Interviewer: The target is a DUF3168 domain-containing protein from unclassified Rhizobacter.

Target sequence: MSIQVNTTHERILQRIDQALQALQAAGTDAAVRVHRGRVDAFGADELPAINIRRSTGQAEAFADMVSRGLMEFELDFHVRGDDWETAADRLHLQAHRAIAVDAGLNTLGRGLRCTRTEPRAEGGDETIGRLTATYQVQALTRGSDLALVS

Starting binder: SEKEEAEKAYEQAMADVEEALRVVLKELEEVEDNGGDEEELERLLKKGDVLLLQYVKAMIALQAAEDSN

Folding the sequences together gives this model.
């Protein structure tokens, strides 16, 4: 095993990304594309897409999460169509099931749960939307070391 | 009916793969407890990744079957 240079939180994000890549690989005709930390708007030819990002929070809330080993991240589901909320909900369910069963993630954390969802129409075009799902997971740690869980 | 039979088959496939994933997780724990042999850990993680893809394929197929008439 290589020398571990990533925090447990970064390793968790890497496993989430890897688990969601299974959706991309399984869809031979699917256009689901998985991104991490995308900041630019998605063009219509890039949809549907999932964006993984680490949540930011108030300083007090962040400190409390760190002391309990809680990690927060967000999945943005970018979809199009008149029924975009339904499409986003279905993509969310697929993503949730994939990350919940990932063996690597289950060695790094416990109690994965979706705590909030927030749909939004993007750019005033009612045929394009985003569903943001906020997740919490209890990161497994060895004492106070942020870089190592096992 | 054919639709109901297909849905139950995909549900069973998902359950079978989920159980196999549970076994992989247990084996990973045992390897880590016994010294963390890097080659064995890598083998088990790759096995888990293959099972994950099978799980996702079954999940997508089930959703397609549920949506069909």
């Amino acid at each position: 095993m290589s020398i571990q240079v990533n925090t447990t939180h970064e390793r968790i994000l890497q496993r989430i990304d890897q688990a969601l890549q299974a959706l991309q690989a399984a869809g031979t005709d699917a256009a689901v594309r998985v991104h991490r930390g995308r900041v630019d708007a998605f063009g219509a030819d890039e949809l549907p897409a999932i964006n993984i990002r680490r949540s930011t929070g108030q300083a007090e809330a962040f400190a409390d999460m760190v002391s309990r080993g809680l990690m927060e991240f967000e999945l943005d589901f970018h979809v199009r169509g008149d029924d975009w909320e339904t499409a986003a909900d279905r993509l969310h369910l697929q993503a949730h099931r994939a990350i919940a069963v990932d063996a690597g993630l289950n060695t790094l954390g416990r109690g994965l749960r979706c705590t909030r969802t927030e749909p939004r129409a993007e750019g005033g075009d009612e045929t394009i939307g985003r569903l943001t799902a906020t997740y919490q997971v209890q990161a497994l740690t060895r004492g106070s070391d942020l870089a190592l869980v096992s | 009916s054919e639709k109901e039979e297909a849905e139950k088959a995909y549900e069973q496939a998902m359950a079978d793969v989920e159980e196999a994933l549970r076994v992989v997780l247990k084996e990973l724990e045992e390897v880590e407890d016994n010294g963390g042999d890097e080659e064995e850990l890598e083998r088990l993680l790759k096995k888990g990744d293959v099972l994950l893809l099978q799980y996702v394929k079954a999940m997508i197929a089930l959703q397609a079957a549920e949506d069909s008439n």

Designer: Every structure and outcome here is a prediction, with no binding measurements behind it.

Interviewer: What happens with L53I and Q63W in the binder?

Designer: The pair ranks far worse. Both sit on helix 2, where L53 rests against the target's A25 and A26, and Q63 hydrogen-bonds to its Q94. The variant has no reliable placement on the target. Isoleucine's branching or tryptophan's bulk may be responsible.

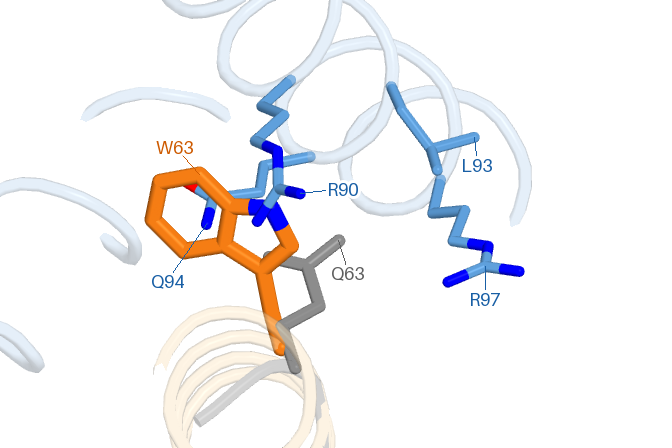
Q63W overlaid on the earlier pose near target R90, L93, Q94 and R97, with old side chains gray, new ones orange and target residues blue. In every panel, a dashed line is a polar contact in that particular model; only those that persist from model to model count as bonds in the text.

Interviewer: Back on the starting design, what about E38A with L53Y?

Designer: The modelled interface deteriorates sharply, leaving no convincing pose. E38, on helix 2, only grazes the target's S2, so I suspect L53Y more: a large ring with a hydroxyl may sit poorly against the target's small A25 and A26.

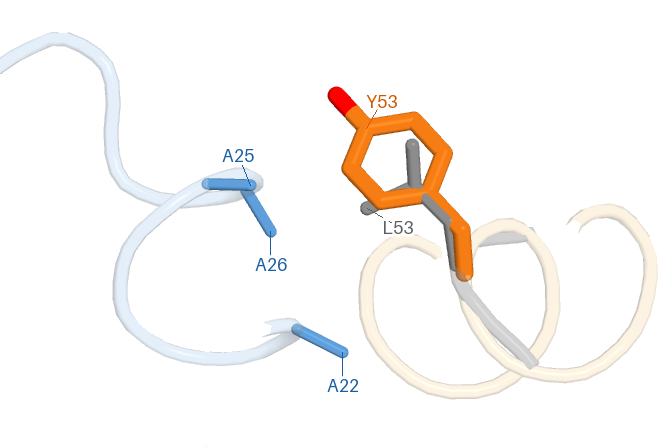
L53Y superimposed on the earlier pose beside target A22, A25 and A26.

Interviewer: And E18P with Q63R?

Designer: That also ranks far worse, and no dependable complex emerges. E18 just brushes the target's V101, but proline could disrupt helix 1. Arginine at 63 replaces the hydrogen-bonding glutamine with a positive charge near the target's R90 and R97, which might repel it.

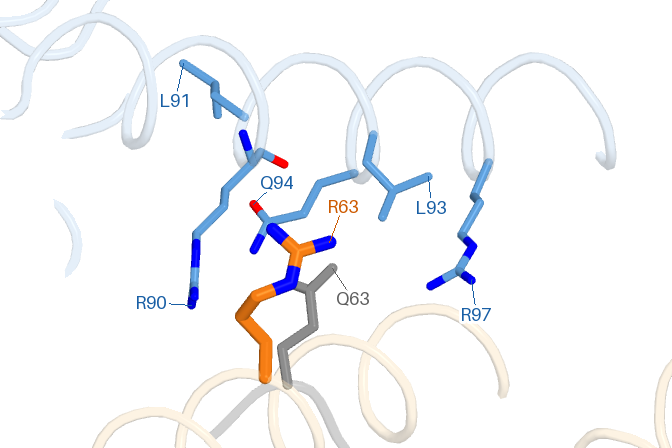
Q63R on the earlier pose, with target R90, L91, L93, Q94 and R97.

Interviewer: How do E7M and Q63A fare?

Designer: They rank better, and this design becomes the incumbent. Position 7, on helix 1, makes no persistent target contact with either side chain. A63 gives up the hydrogen bond and only skims the target's R90 and Q94, so that bond appears dispensable. Alanine may help by being small and favoring a helix, though the gain belongs to the pair.

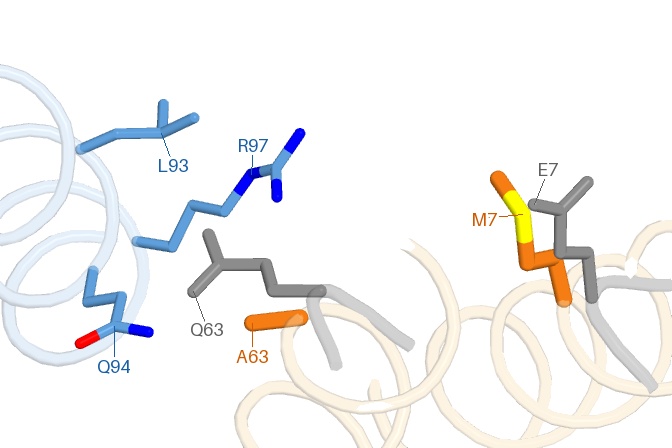
Q63A and E7M, shown with target L93, Q94 and R97.

Interviewer: Building on that, what do L21F and L52M do?

Designer: They make the modelled interface deteriorate badly, and the binder's position becomes uncertain. L21, on helix 1, meets the target's V101, while L52, on helix 2, nestles against its A19, A22 and A98. Both replacements are hydrophobic, which suggests that shape matters too in at least one of these places.

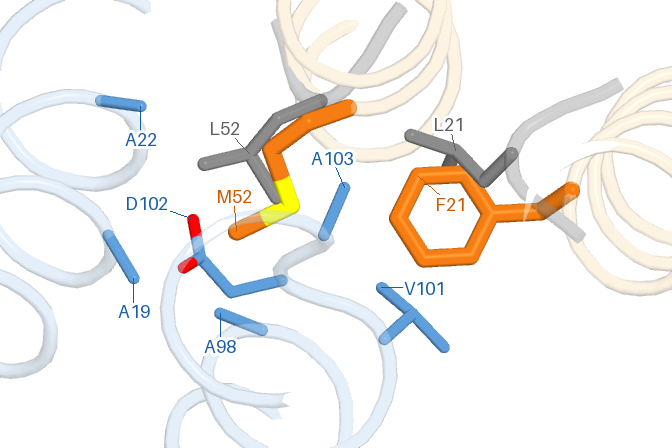
L52M and L21F among target A19, A22, A98, V101, D102 and A103.

Interviewer: What about D49W and E66Y, both on helix 2?

Designer: The result ranks far below the incumbent, without a trustworthy pose. D49 forms a salt bridge with the target's R15, although it also lies near the negative D102 there. Tryptophan removes that repulsion but cannot keep the bridge. E66 has no regular partner on the target, making position 49 the likelier cause.

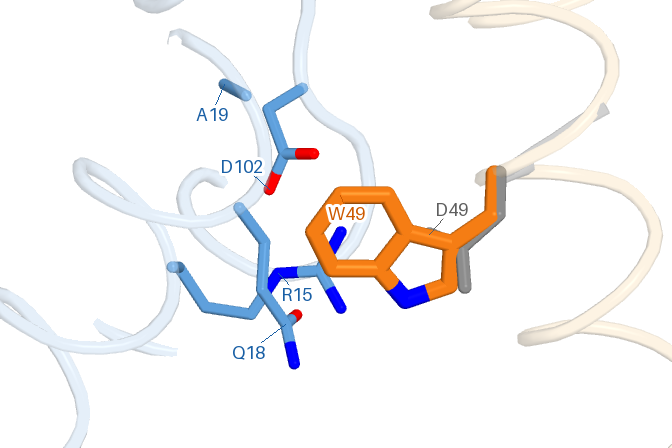
D49W overlaid on the earlier pose near target R15, Q18, A19 and D102.

Interviewer: Suppose the mutations are G48Y and L52F.

Designer: Then the design ranks far worse. G48, on helix 2, lightly touches the target's A103, and L52 already fills the space by its A19, A22 and A98. Two aromatic rings may crowd this close approach, which would explain why no clear binding mode remains.

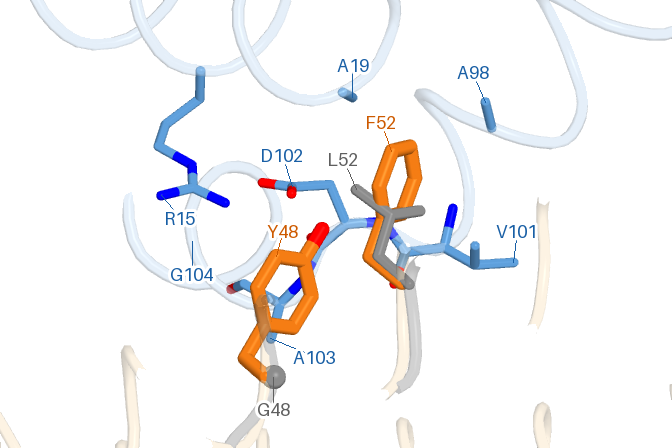
L52F and G48Y on the earlier pose, with target R15, A19, A98 and V101 through G104.

Interviewer: Where do E18D and L45Y lead?

Designer: To a steep deterioration of the modelled interface, with no settled pose. In the incumbent, E18 lies against the target's V101, and L45, on helix 2, grazes its G104. Aspartate has less reach and suits helices less than glutamate, while tyrosine needs more room than leucine. Either could matter.

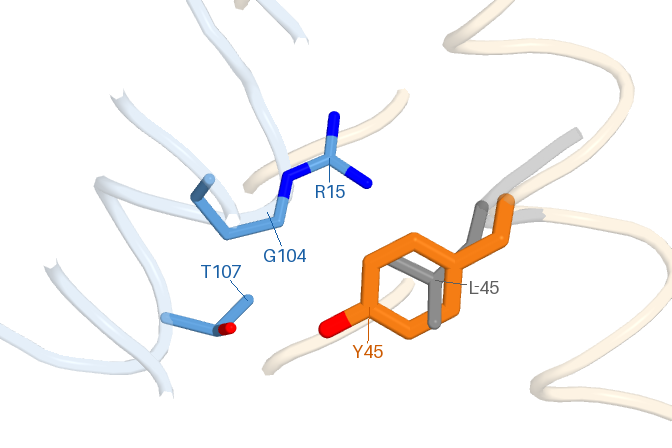
L45Y superimposed on the earlier pose beside target R15, G104 and T107.

Interviewer: How does E38K with I60T compare?

Designer: It ranks far worse. The incumbent's E38 hydrogen-bonds to the target's S2, including its backbone, whereas K38 finds no lasting contact. Farther along helix 2, I60 sits against the target's A26, which the smaller, more polar threonine hardly reaches. Both losses plausibly contribute.

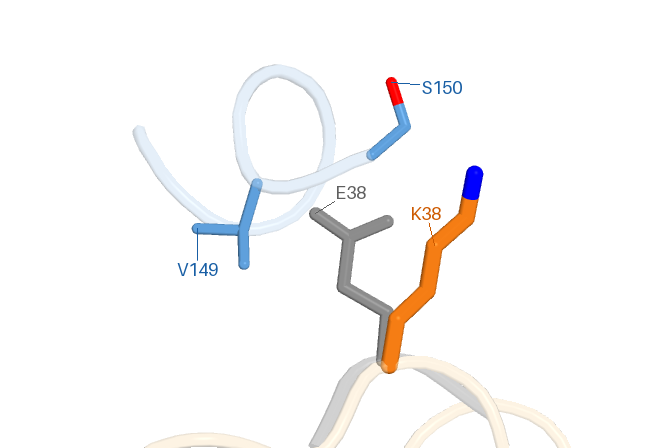
E38K with target V149 and S150, the old binder overlaid on the new pose.

Interviewer: What if L53Y is paired with G48R?

Designer: The modelled interface deteriorates severely, and the binder cannot be placed with confidence. G48 and L53 make only light contact in the incumbent, the first with the target's A103, the second with its A22, A25 and A26. Light contact need not mean spare room, and both replacements are larger. Arginine also brings a charge toward the target's R15.

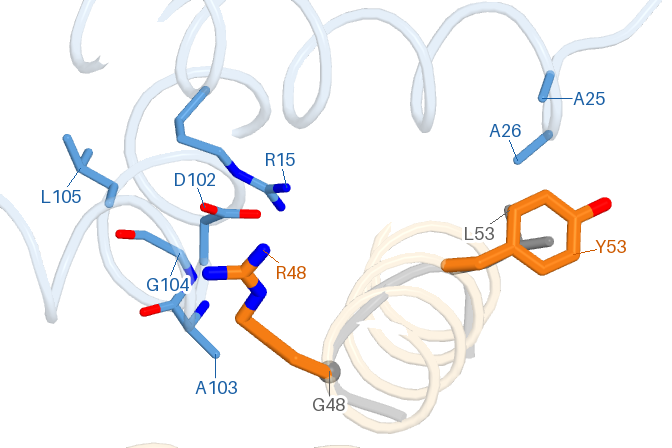
L53Y and G48R on the earlier pose, with target R15, A25, A26 and D102 through L105.

Interviewer: And the smaller changes G48V and A63V?

Designer: Even these rank far worse, with no credible pose. The original residues just touch the target, G48 at A103 and A63 at R90 and Q94. Valine adds a branch beside the backbone and favors helices less than alanine. Each replacement at 48 has now accompanied a large drop, hinting at tight space, though none is tested alone.

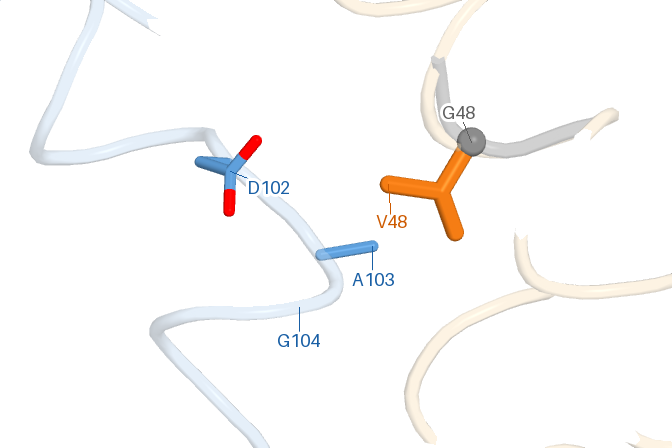
G48V overlaid on the earlier pose near target D102, A103 and G104.

Interviewer: What comes of L28M and D67Q?

Designer: The modelled interface improves, so both mutations join the incumbent. On helix 1, M28 leans on the target's T107 just as leucine does. At the end of helix 2, Q67 trades a salt bridge with the target's R90 for a faint touch. These contacts don't explain the gain, but that bridge seems unnecessary.

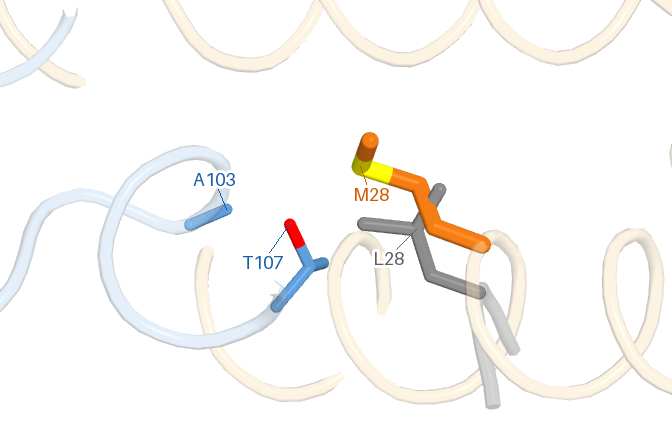
L28M beside target A103 and T107.

Interviewer: From there, how do L25V and M59W do?

Designer: Together they rank far worse, and the pose becomes unreliable. L25, on helix 1, contacts the target's N106 and T107, while M59, on helix 2, lies along its Q94 and R97. Valine shortens one side chain, and tryptophan makes the other broad and rigid. This step cannot separate their effects.

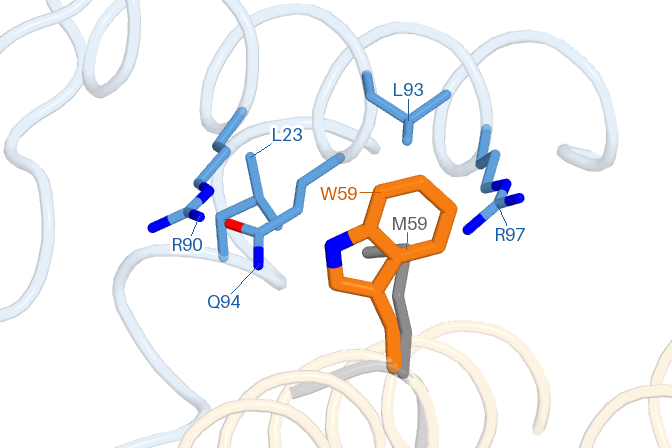
M59W on the earlier pose among target L23, R90, L93, Q94 and R97.

Interviewer: What about E29D with D49L?

Designer: A large deterioration of the modelled interface follows, with no well-defined complex. E29, on helix 1, forms a salt bridge with the target's R110, and D49 forms one with its R15. Aspartate keeps the charge at 29 but may fall short, while leucine at 49 has no charge to offer.

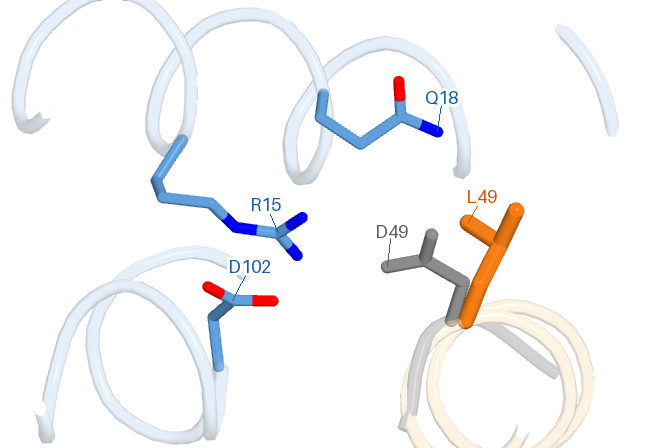
D49L superimposed on the earlier pose near target R15, Q18 and D102.

Interviewer: And L25V combined with V17A?

Designer: This pair ranks better and is carried forward. Position 17, on helix 1, has no consistent target contact before or after. V25 keeps the target's N106 and exchanges T107 for A103, which the binder's V24 now meets too. Smaller side chains may let helix 1 settle closer. Since valine works here, M59W looks the likelier cause of the earlier drop, although V17A could also be helping.

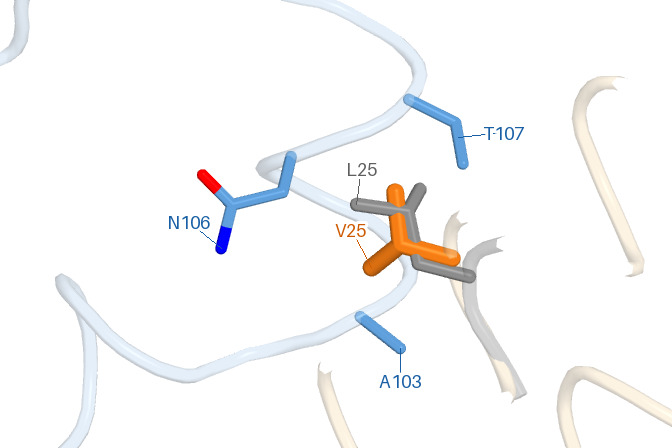
L25V with target A103, N106 and T107.

Interviewer: What is the effect of L21F with D49A?

Designer: The design ranks far worse and lacks a dependable pose. Phenylalanine again replaces the leucine against the target's V101, and alanine removes the salt bridge to its R15. Large and small uncharged residues at 49 all accompany steep drops, suggesting the charge matters, but L21F could equally account for this one.

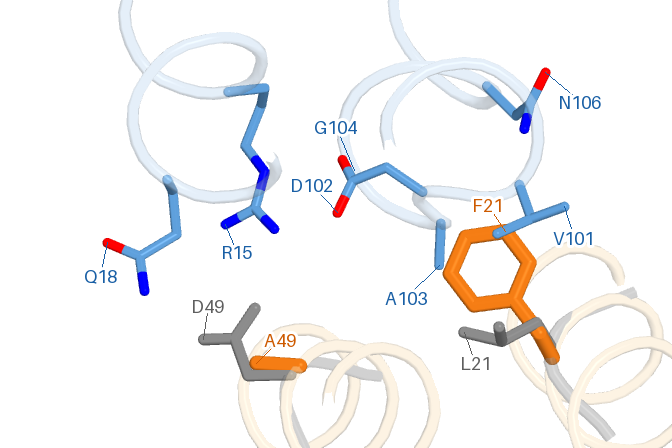
L21F and D49A on the earlier pose, with target R15, Q18, V101 through G104, and N106.

Interviewer: Which design is best overall?

Designer: The one carrying E7M, V17A, L25V, L28M, Q63A and D67Q. It ranks far better than the start, and its interface is predicted with confidence.

Final binder: SEKEEAMKAYEQAMADAEEALRVVVKEMEEVEDNGGDEEELERLLKKGDVLLLQYVKAMIALAAAEQSN

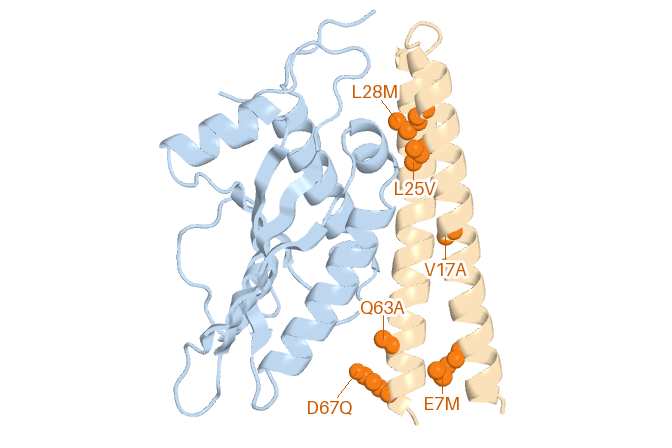
The whole final complex, with the target pale blue, the binder pale orange and side chains that differ from the start as orange spheres.

Interviewer: So what does this target want from a binder?

Designer: The predictions favor moderately sized hydrophobic side chains against its alanine-rich surface. On binder helix 2, L52, L53, V56 and I60 cover the target's A19, A22, L23, A25, A26 and A98, with K57 also on A26, while Y55 and M59 lie along its Q94, R97 and V101. On binder helix 1, E18 and L21 meet the target's V101, and V24, V25 and M28 cover its A103, N106 and T107.

Around that core, they favor acidic binder residues: D49 for the target's R15, which the binder's L45 also contacts, E29 for its R110, E32 and D33 for its R142, and E38 for its S2. The binder's polar contacts at 63 and 67 appear expendable, with alanine and glutamine serving well there.

The predictions argue against aromatic replacements at binder positions 21, 45, 52, 53 and 59, enlarging G48 or A63, losing the charge at 49, and putting proline in a helix. Because every mutation comes paired with another, each of these preferences remains an inference.